Side-chain swaps in a nanobody against a bacterial DUF779 domain-containing protein

Target sequence: MVETLSILKPGPIEEFPDLVYVLKHPGTGRYGCFCHDGVHGLACFSTEGGAFRFSEWIDLSGMQSLEMSFDEAREVAKGRPMPVVALMLLDSIREPKVHFVR

Starting nanobody (VHH): DVQLVESGGGLVQAGGSLRLSCAASGFTFSSNNMYWGRQAPGKGREWVSGIVALIGYPYYASSVKGRFTISRDNAKNTLYLQMNNLKPEDTALYYCATEKKIRPFSFEIDFYWGQGTQVTVSS

Predicted complex (target, then binder):
């Protein structure tokens, strides 16, 4: 139903910062993804401190935080196989901002 | 037990259409993302389309976008794939899938898969 698509509104590109931090597993090289309301997105943060606090909240240690541009993060997300479909800015876990790349 | 049973495959001429169905049981269909994948002979399995539960957001591989339409009927626990303007390169065994375990944060996602339905597109 088209009606349900209006609930998740992707933020405009200007609402995402020019630089984001992502989480990478140092052993496997895989990027961390977050699922919100069924949407799988590359987990992104506006600050390294935000990425660190998120890692502590989910009780994960040893993660590598990487700084990259918004455009680089889009390419990382596009390079992931389905079902990853978006960037997800997790500065607020309860109200993530979503940018679809598919 | 999760069961996914695909149907609706067959032989069709290029330019033709088919509608695939996937009957799902053993889980709460309406709250689970659903997907179509395919595997051509001698190739790896590739994703075709997905539909996000609750919001109903559909998305597609670039090779099928504009030609295929994913949909779901929660009352019938059935997933559909409408395939239009079929090409010989669409020839494959088509599978539906759903996620095994949904975690808020993850590096990879595991899936249940059906046994597949064959689609063969002749030139």
């Amino acid at each position: 139903m088209v009606e349900t698509l209006s609930i998740l509104k992707p933020g405009p590109i200007e609402e995402f910062p020019d630089l984001v931090y992502v989480l990478k597993h140092p052993g496997t090289g895989r990027y961390g993804c977050f699922c919100h309301d069924g949407v799988h997105g590359l987990a992104c943060f506006s600050t390294e401190g935000g990425a660190f606090r998120f890692s502590e909240w989910i009780d994960l240690s040893g993660m590598q935080s990487l700084e990259m541009s918004f455009d680089e993060a889009r390419e990382v997300a596009k390079g992931r196989p389905m079902p990853v479909v978006a960037l997800m800015l997790l500065d607020s876990i309860r109200e993530p901002k979503v940018h679809f790349v598919r | 037990d999760v069961q996914l049973v695909e149907s609706g495959g067959g032989l069709v001429q290029a330019g033709g259409s088919l509608r695939l169905s996937c009957a799902a049981s053993g889980f709460t269909f309406s709250s689970n993302n659903m997907y179509w994948g395919r595997q051509a002979p001698g190739k790896g399995r590739e994703w075709v389309s997905g539909i996000v539960a609750l919001i109903g957001y559909p998305y597609y591989a670039s090779s099928v976008k504009g030609r295929f339409t994913i949909s779901r009927d929660n009352a019938k626990n059935t997933l559909y794939l409408q395939m239009n303007n079929l090409k010989p390169e669409d020839t494959a065994l088509y599978y539906c899938a759903t996620e095994k375990k949904i975690r808020p944060f993850s590096f990879e996602i595991d899936f249940y898969w059906g046994q597949g339905t064959q689609v063969t597109v002749s030139s």

In the starting model, the binder's CDR3 ran along the target strand containing Cys33 and Cys35, pairing backbone to backbone. Binder Phe105 sat in a hydrophobic pocket lined by target Leu23, Phe54, Ile58 and Leu60, while binder Phe107 lay against the target loop around Arg30. CDR1, CDR2 and framework Trp47 covered the target's surface around Gly38, Met82 and Pro83.

Every structure and binding effect here was computed, not measured. Numbering is sequential along each chain and follows no antibody scheme. Each round was compared with the parent, meaning the best design up to that point.

In round 1, tyrosine in place of Asn32 rendered the binder no more or less sticky in the prediction. Neither side chain at this CDR1 position made lasting contact with the target, and the parent stayed.

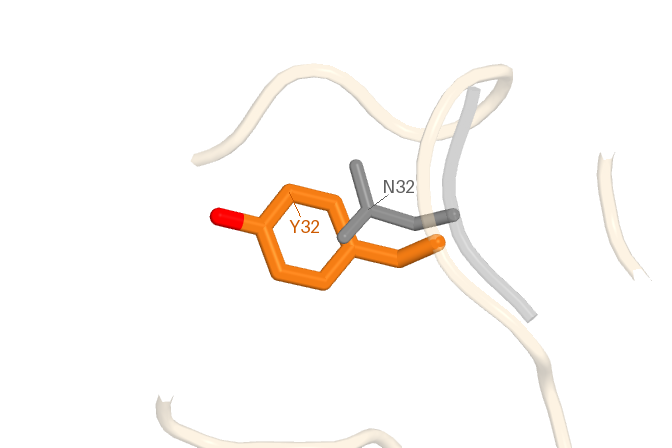
Tyrosine (orange) in place of Asn32 (gray), with no target residue (otherwise blue) near enough to draw. Only one of the repeated predictions is pictured each time, with dashes for its possible hydrogen bonds; the text counts only contacts that most of the models share.

After round 2 put histidine in place of Ile55 in CDR2, predicted affinity was on a par with the parent's. Both residues rested against target Leu8, so that contact seemed to tolerate a more polar partner. Isoleucine stayed.

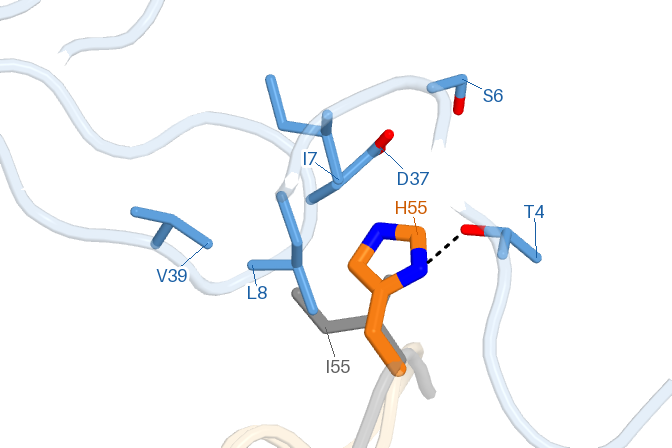
Histidine in place of Ile55, with target Leu8, Asp37 and Val39.

Threonine in place of Pro58 made predicted binding stronger in round 3, and this design became the parent. Neither residue held a steady contact with the target, so the contacts did not explain the gain. Removing proline's backbone constraint may have let CDR2 settle more comfortably.

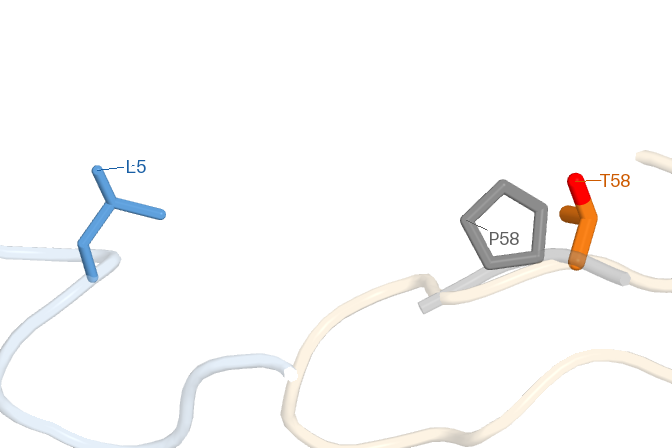
Threonine in place of Pro58, with target Leu5.

With serine in place of Phe107 in round 4, modelled affinity moved downward. The CDR3 ring had touched target Lys24, His25, Arg30, Tyr31, Gly32, Leu60 and Met63, and its backbone had hydrogen-bonded to target Arg80. Serine kept only the Arg30 contact, and was probably too small and polar to cover this broad patch.

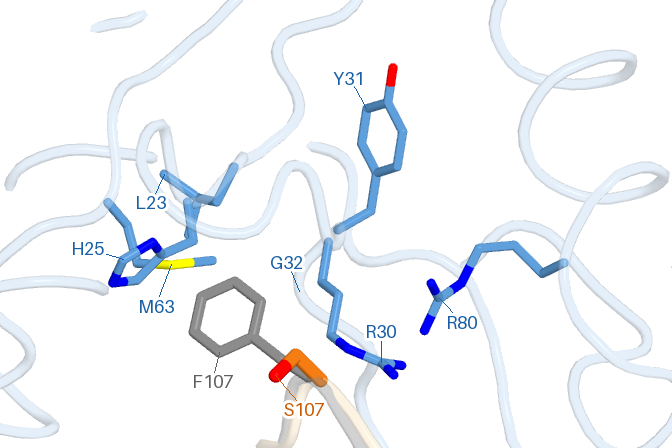
Serine in place of Phe107, with target His25, Arg30, Tyr31 and Met63.

Round 5 had the binder carry asparagine in place of Phe107, and its affinity was predicted to fall. The amide found a hydrogen bond to the backbone of target Cys33, but all of the ring's packing disappeared, and binder Phe105 lost touch with target Leu23 and Gly32. A polar bond was apparently poor compensation for that buried surface.

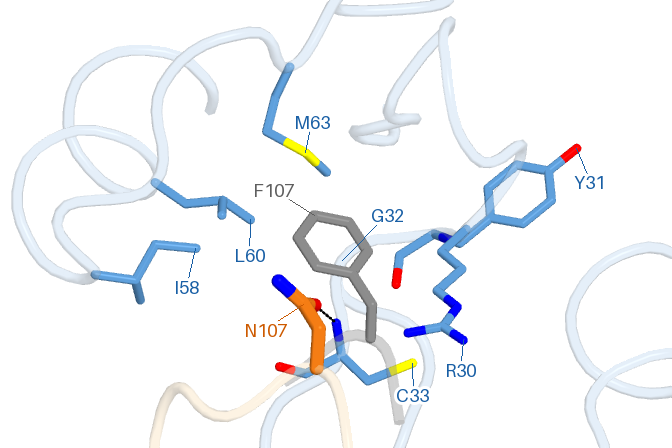
Asparagine in place of Phe107, with target Arg30, Gly32 and Cys33.

In round 6, valine in place of Pro104 left the modelled binder about as sticky as the parent. Valine preserved both jobs of this CDR3 residue, leaning on target Phe34 and pairing with the backbone of target Cys35. Either small nonpolar side chain seemed adequate, and proline was retained.

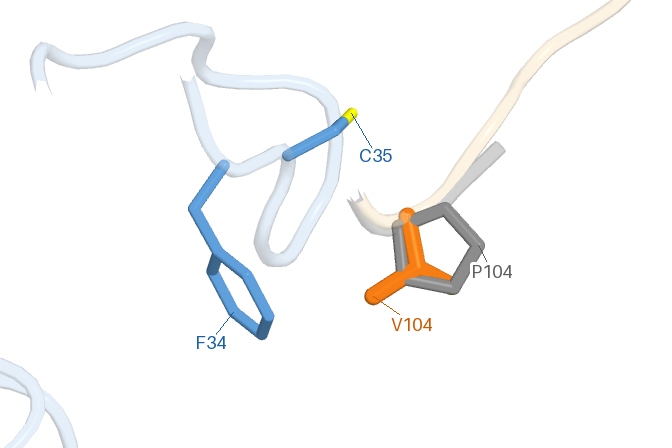
Valine in place of Pro104, with target Phe34 and Cys35.

After valine went in place of Ile102 in round 7, computed affinity roughly matched the parent's. The shorter CDR3 side chain only grazed target Cys35, where isoleucine had sat against it, suggesting that this contact contributed little. The swap was not kept.

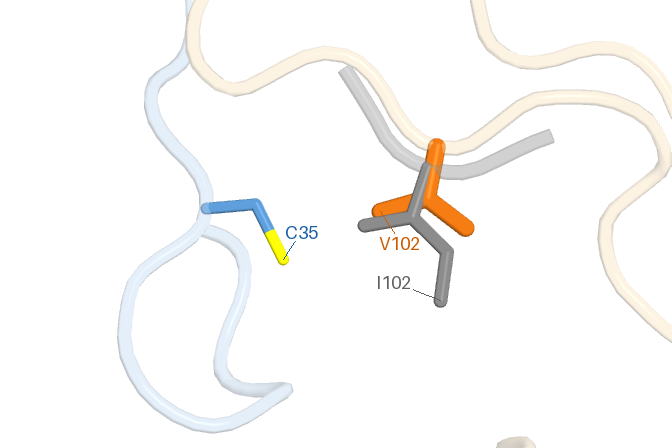
Valine in place of Ile102, with target Cys35.

Phenylalanine in place of Tyr59 made no clear difference to predicted binding in round 8. Without its hydroxyl, the CDR2 ring still lay on target Met82 and Val85, and it exchanged contact with target Arg102 for Pro83. The ring was probably the useful part, and the parent kept its tyrosine.

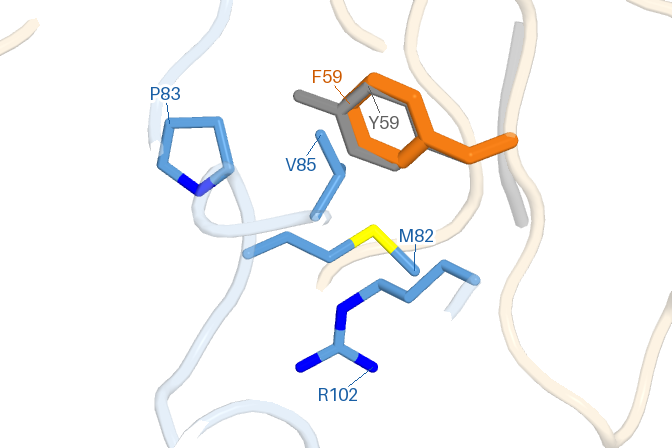
Phenylalanine in place of Tyr59, with target Met82, Pro83, Val85 and Arg102.

Under round 9's swap, methionine in place of Phe105, predicted affinity dropped sharply. Methionine reached much of the same pocket, including target Phe54, Ile58 and Leu60, but missed Leu23. Hydrogen bonds from binder Trp47 to target Met82 and from binder Phe107 to target Arg80 also vanished. A flexible chain may have filled the pocket less snugly than a rigid ring, loosening the surrounding interface.

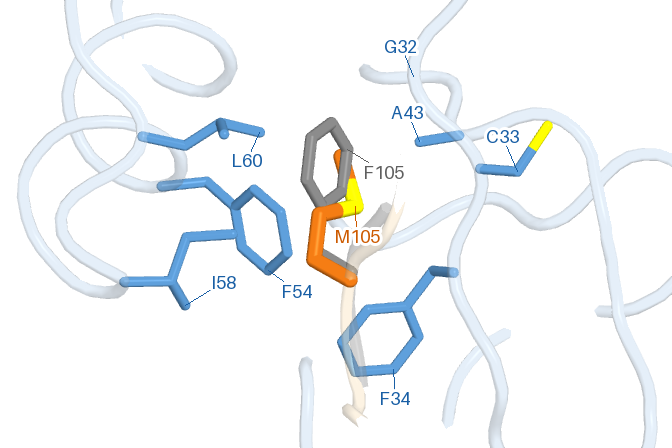
Methionine in place of Phe105, with target Ala43, Phe54, Ile58 and Leu60.

When the binder carried proline in place of Ser106 in round 10, its computed affinity fell. Serine had paired with the backbone of target Cys33, whereas proline, which has no amide hydrogen to donate, made no stable contact. The neighbouring backbone bond between binder Pro104 and target Cys35 went too, suggesting that CDR3's pairing with the strand had been disrupted.

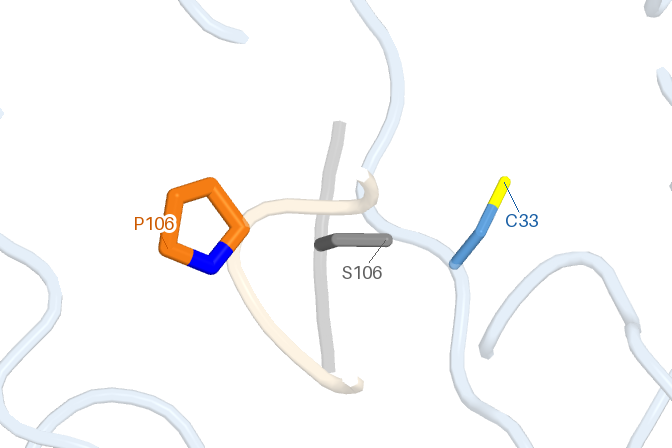
Proline in place of Ser106, with target Cys33.

In round 11, leucine in place of Glu99 rendered the binder neither stickier nor less sticky in the model. This CDR3 position lost its hydrogen bond to target His40 but still pressed against that residue. The bond looked dispensable as long as packing remained, and the parent was unchanged.

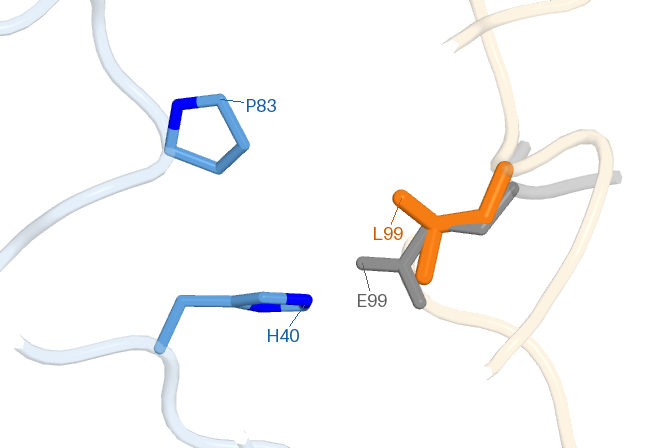
Leucine in place of Glu99, with target His40 and Pro83.

After round 12 put tyrosine in place of Ser106, the binder showed a predicted gain in affinity. Tyrosine kept the backbone bond to target Cys33, added packing against Cys33 and His40, and hydrogen-bonded to His40. Binder Trp47 lost its hydrogen bond to target Met82, and binder Ile109 no longer touched target His40, but filling the space beside the strand apparently outweighed those losses. Tyr106 joined Thr58 in the parent.

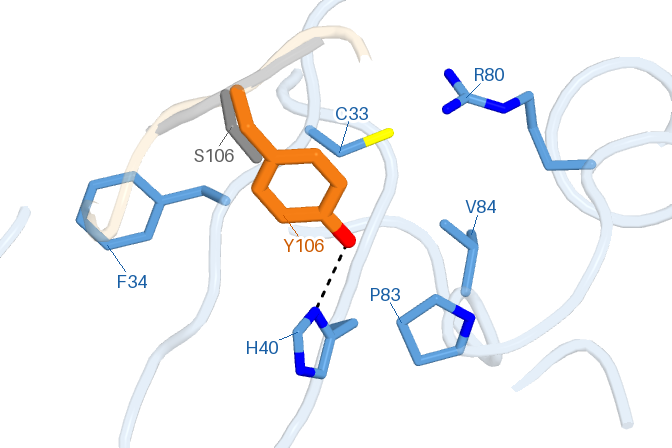
Tyrosine in place of Ser106, with target Cys33, His40, Pro83 and Val84.

Arginine in place of Phe107 made modelled binding weaker in round 13. It reached target His25, Arg30 and Met63 and hydrogen-bonded to His25, but gave up target Tyr31, Gly32 and Leu60, along with the bond to Arg80. Length seemed no substitute for an aromatic face, and a positive charge beside target Arg30 may have added a penalty.

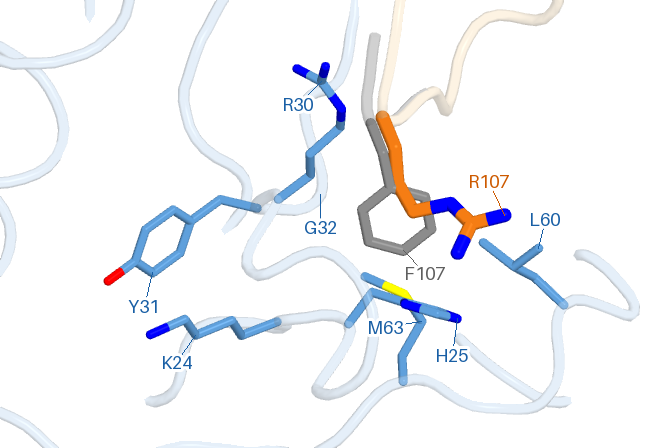
Arginine in place of Phe107, with target His25, Arg30 and Met63.

Round 14 combined threonine in place of Leu54 with tryptophan in place of Tyr106, and predicted affinity moved upward. In CDR2, where the parent's leucine had no lasting contact, threonine touched target Asp37 and hydrogen-bonded to its backbone. Tryptophan preserved tyrosine's interactions with target Cys33 and His40, and its larger ring also reached target Pro83 and Val84. Either swap or both could have produced the gain, and both entered the parent.

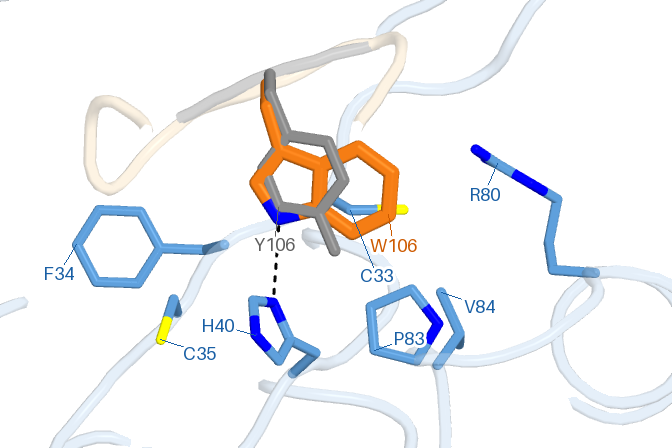
Tryptophan in place of Tyr106, with target Cys33, His40, Pro83 and Val84.

In round 15 the binder carried phenylalanine in place of Tyr35 and alanine in place of Glu99, and its affinity was predicted to fall. The CDR1 ring kept target Pro83 but lost Met82, while alanine no longer engaged target His40. Binder Trp47, Phe105 and Phe111 also shed some packing. Since leucine had been tolerated at position 99, losing the His40 packing was a plausible cause, but neither swap was tested alone.

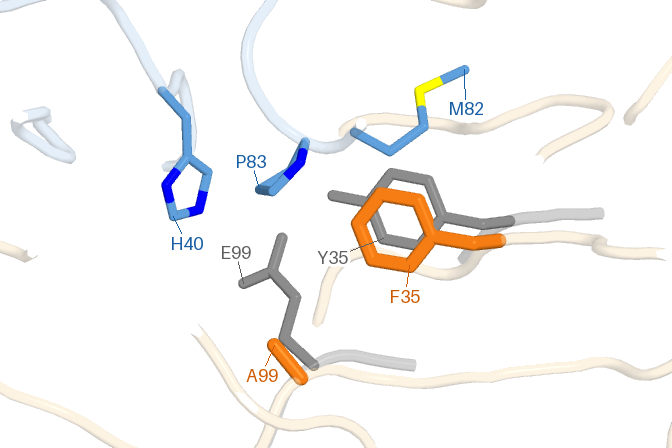
Phenylalanine in place of Tyr35 and alanine in place of Glu99, with target His40, Met82 and Pro83.

Tryptophan in place of Phe107, in round 16, left the binder's predicted stickiness about the same. It lost contact with target Lys24, Tyr31, Gly32 and Leu60, but lay against His25, Arg30 and Met63 and hydrogen-bonded to His25, much as arginine had. Unlike arginine, it offered a neutral aromatic face and kept its backbone bond to target Arg80, which may explain why it was tolerated. Phenylalanine stayed.

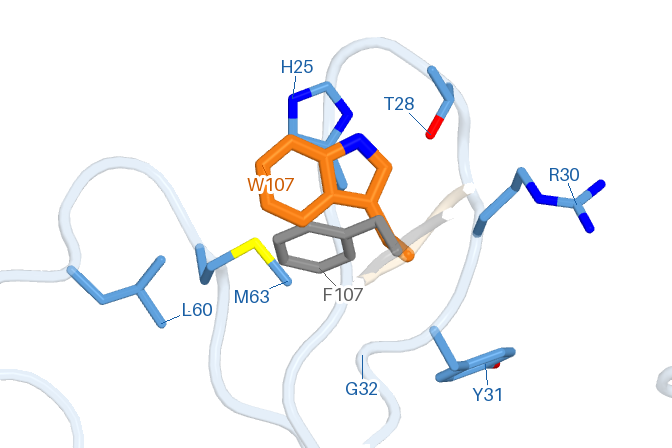
Tryptophan in place of Phe107, with target His25, Arg30, Tyr31 and Met63.

After round 17 put valine in place of Tyr57 and leucine in place of Phe105, the binder showed a large loss of computed affinity. In CDR2, tyrosine had touched target Val85 and Phe100 and hydrogen-bonded to the backbone of target Arg102, whereas valine merely brushed target Leu5. Leucine stayed in the pocket but lost target Leu23, Ala43 and Leu60. An underfilled pocket would fit the earlier methionine result, though the loss could not be assigned to either swap.

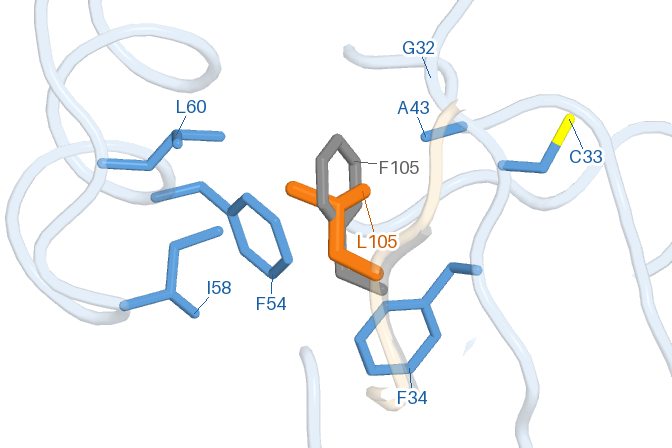
Leucine in place of Phe105, with target Phe34, Ala43, Phe54, Ile58 and Leu60.

Aspartate in place of Glu108 made predicted binding little different in round 18. The shorter CDR3 acid stayed against target Arg30 and formed a salt bridge that the parent lacked, while binder Val52 lost contact with target Gly38. Charge pairs often gain little once the cost of shedding water is paid, which may have applied here. Glutamate was retained.

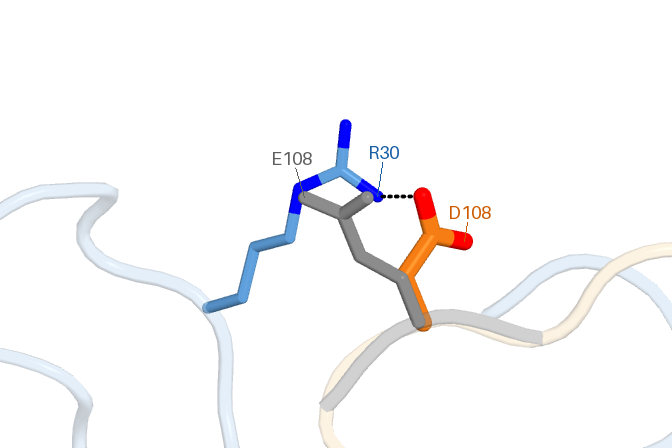
Aspartate in place of Glu108, with target Arg30.

The best design overall came from round 14 and was predicted to bind far better than the starting nanobody. It carried threonine in place of Leu54, threonine in place of Pro58 and tryptophan in place of Ser106.

Final sequence: DVQLVESGGGLVQAGGSLRLSCAASGFTFSSNNMYWGRQAPGKGREWVSGIVATIGYTYYASSVKGRFTISRDNAKNTLYLQMNNLKPEDTALYYCATEKKIRPFWFEIDFYWGQGTQVTVSS

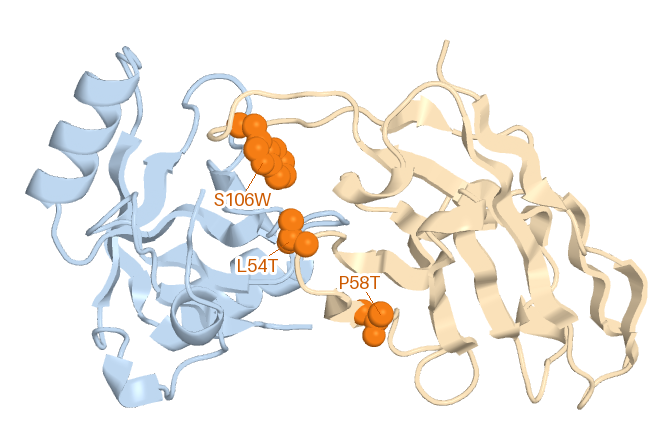
The whole final complex, with the target pale blue, the binder pale orange and the changed side chains Thr54, Thr58 and Trp106 as orange spheres.

The predictions favored a CDR3 that paired its backbone with target Cys33 and Cys35 and presented a run of aromatic side chains. Binder position 105 did best with phenylalanine in the hydrophobic pocket. Position 106 favored a large ring able to hydrogen-bond to target His40, and position 107 favored phenylalanine or tryptophan against target His25, Arg30 and Met63.

Around that core, the favored binder had Thr54 by target Asp37, threonine at 58, aromatic rings at 35, 47, 57 and 59 along the target's Pro81 to Val85 stretch, and a side chain at 99 long enough to reach target His40. The evidence for positions 35, 54 and 57, and for length at 99, came only from paired swaps, and Trp47 was never varied. The swaps tried at 32, 55, 59, 102, 104 and 108 changed little. The predictions argued against proline at 106, against small polar or positively charged residues at 107, and most strongly against giving up the ring at 105.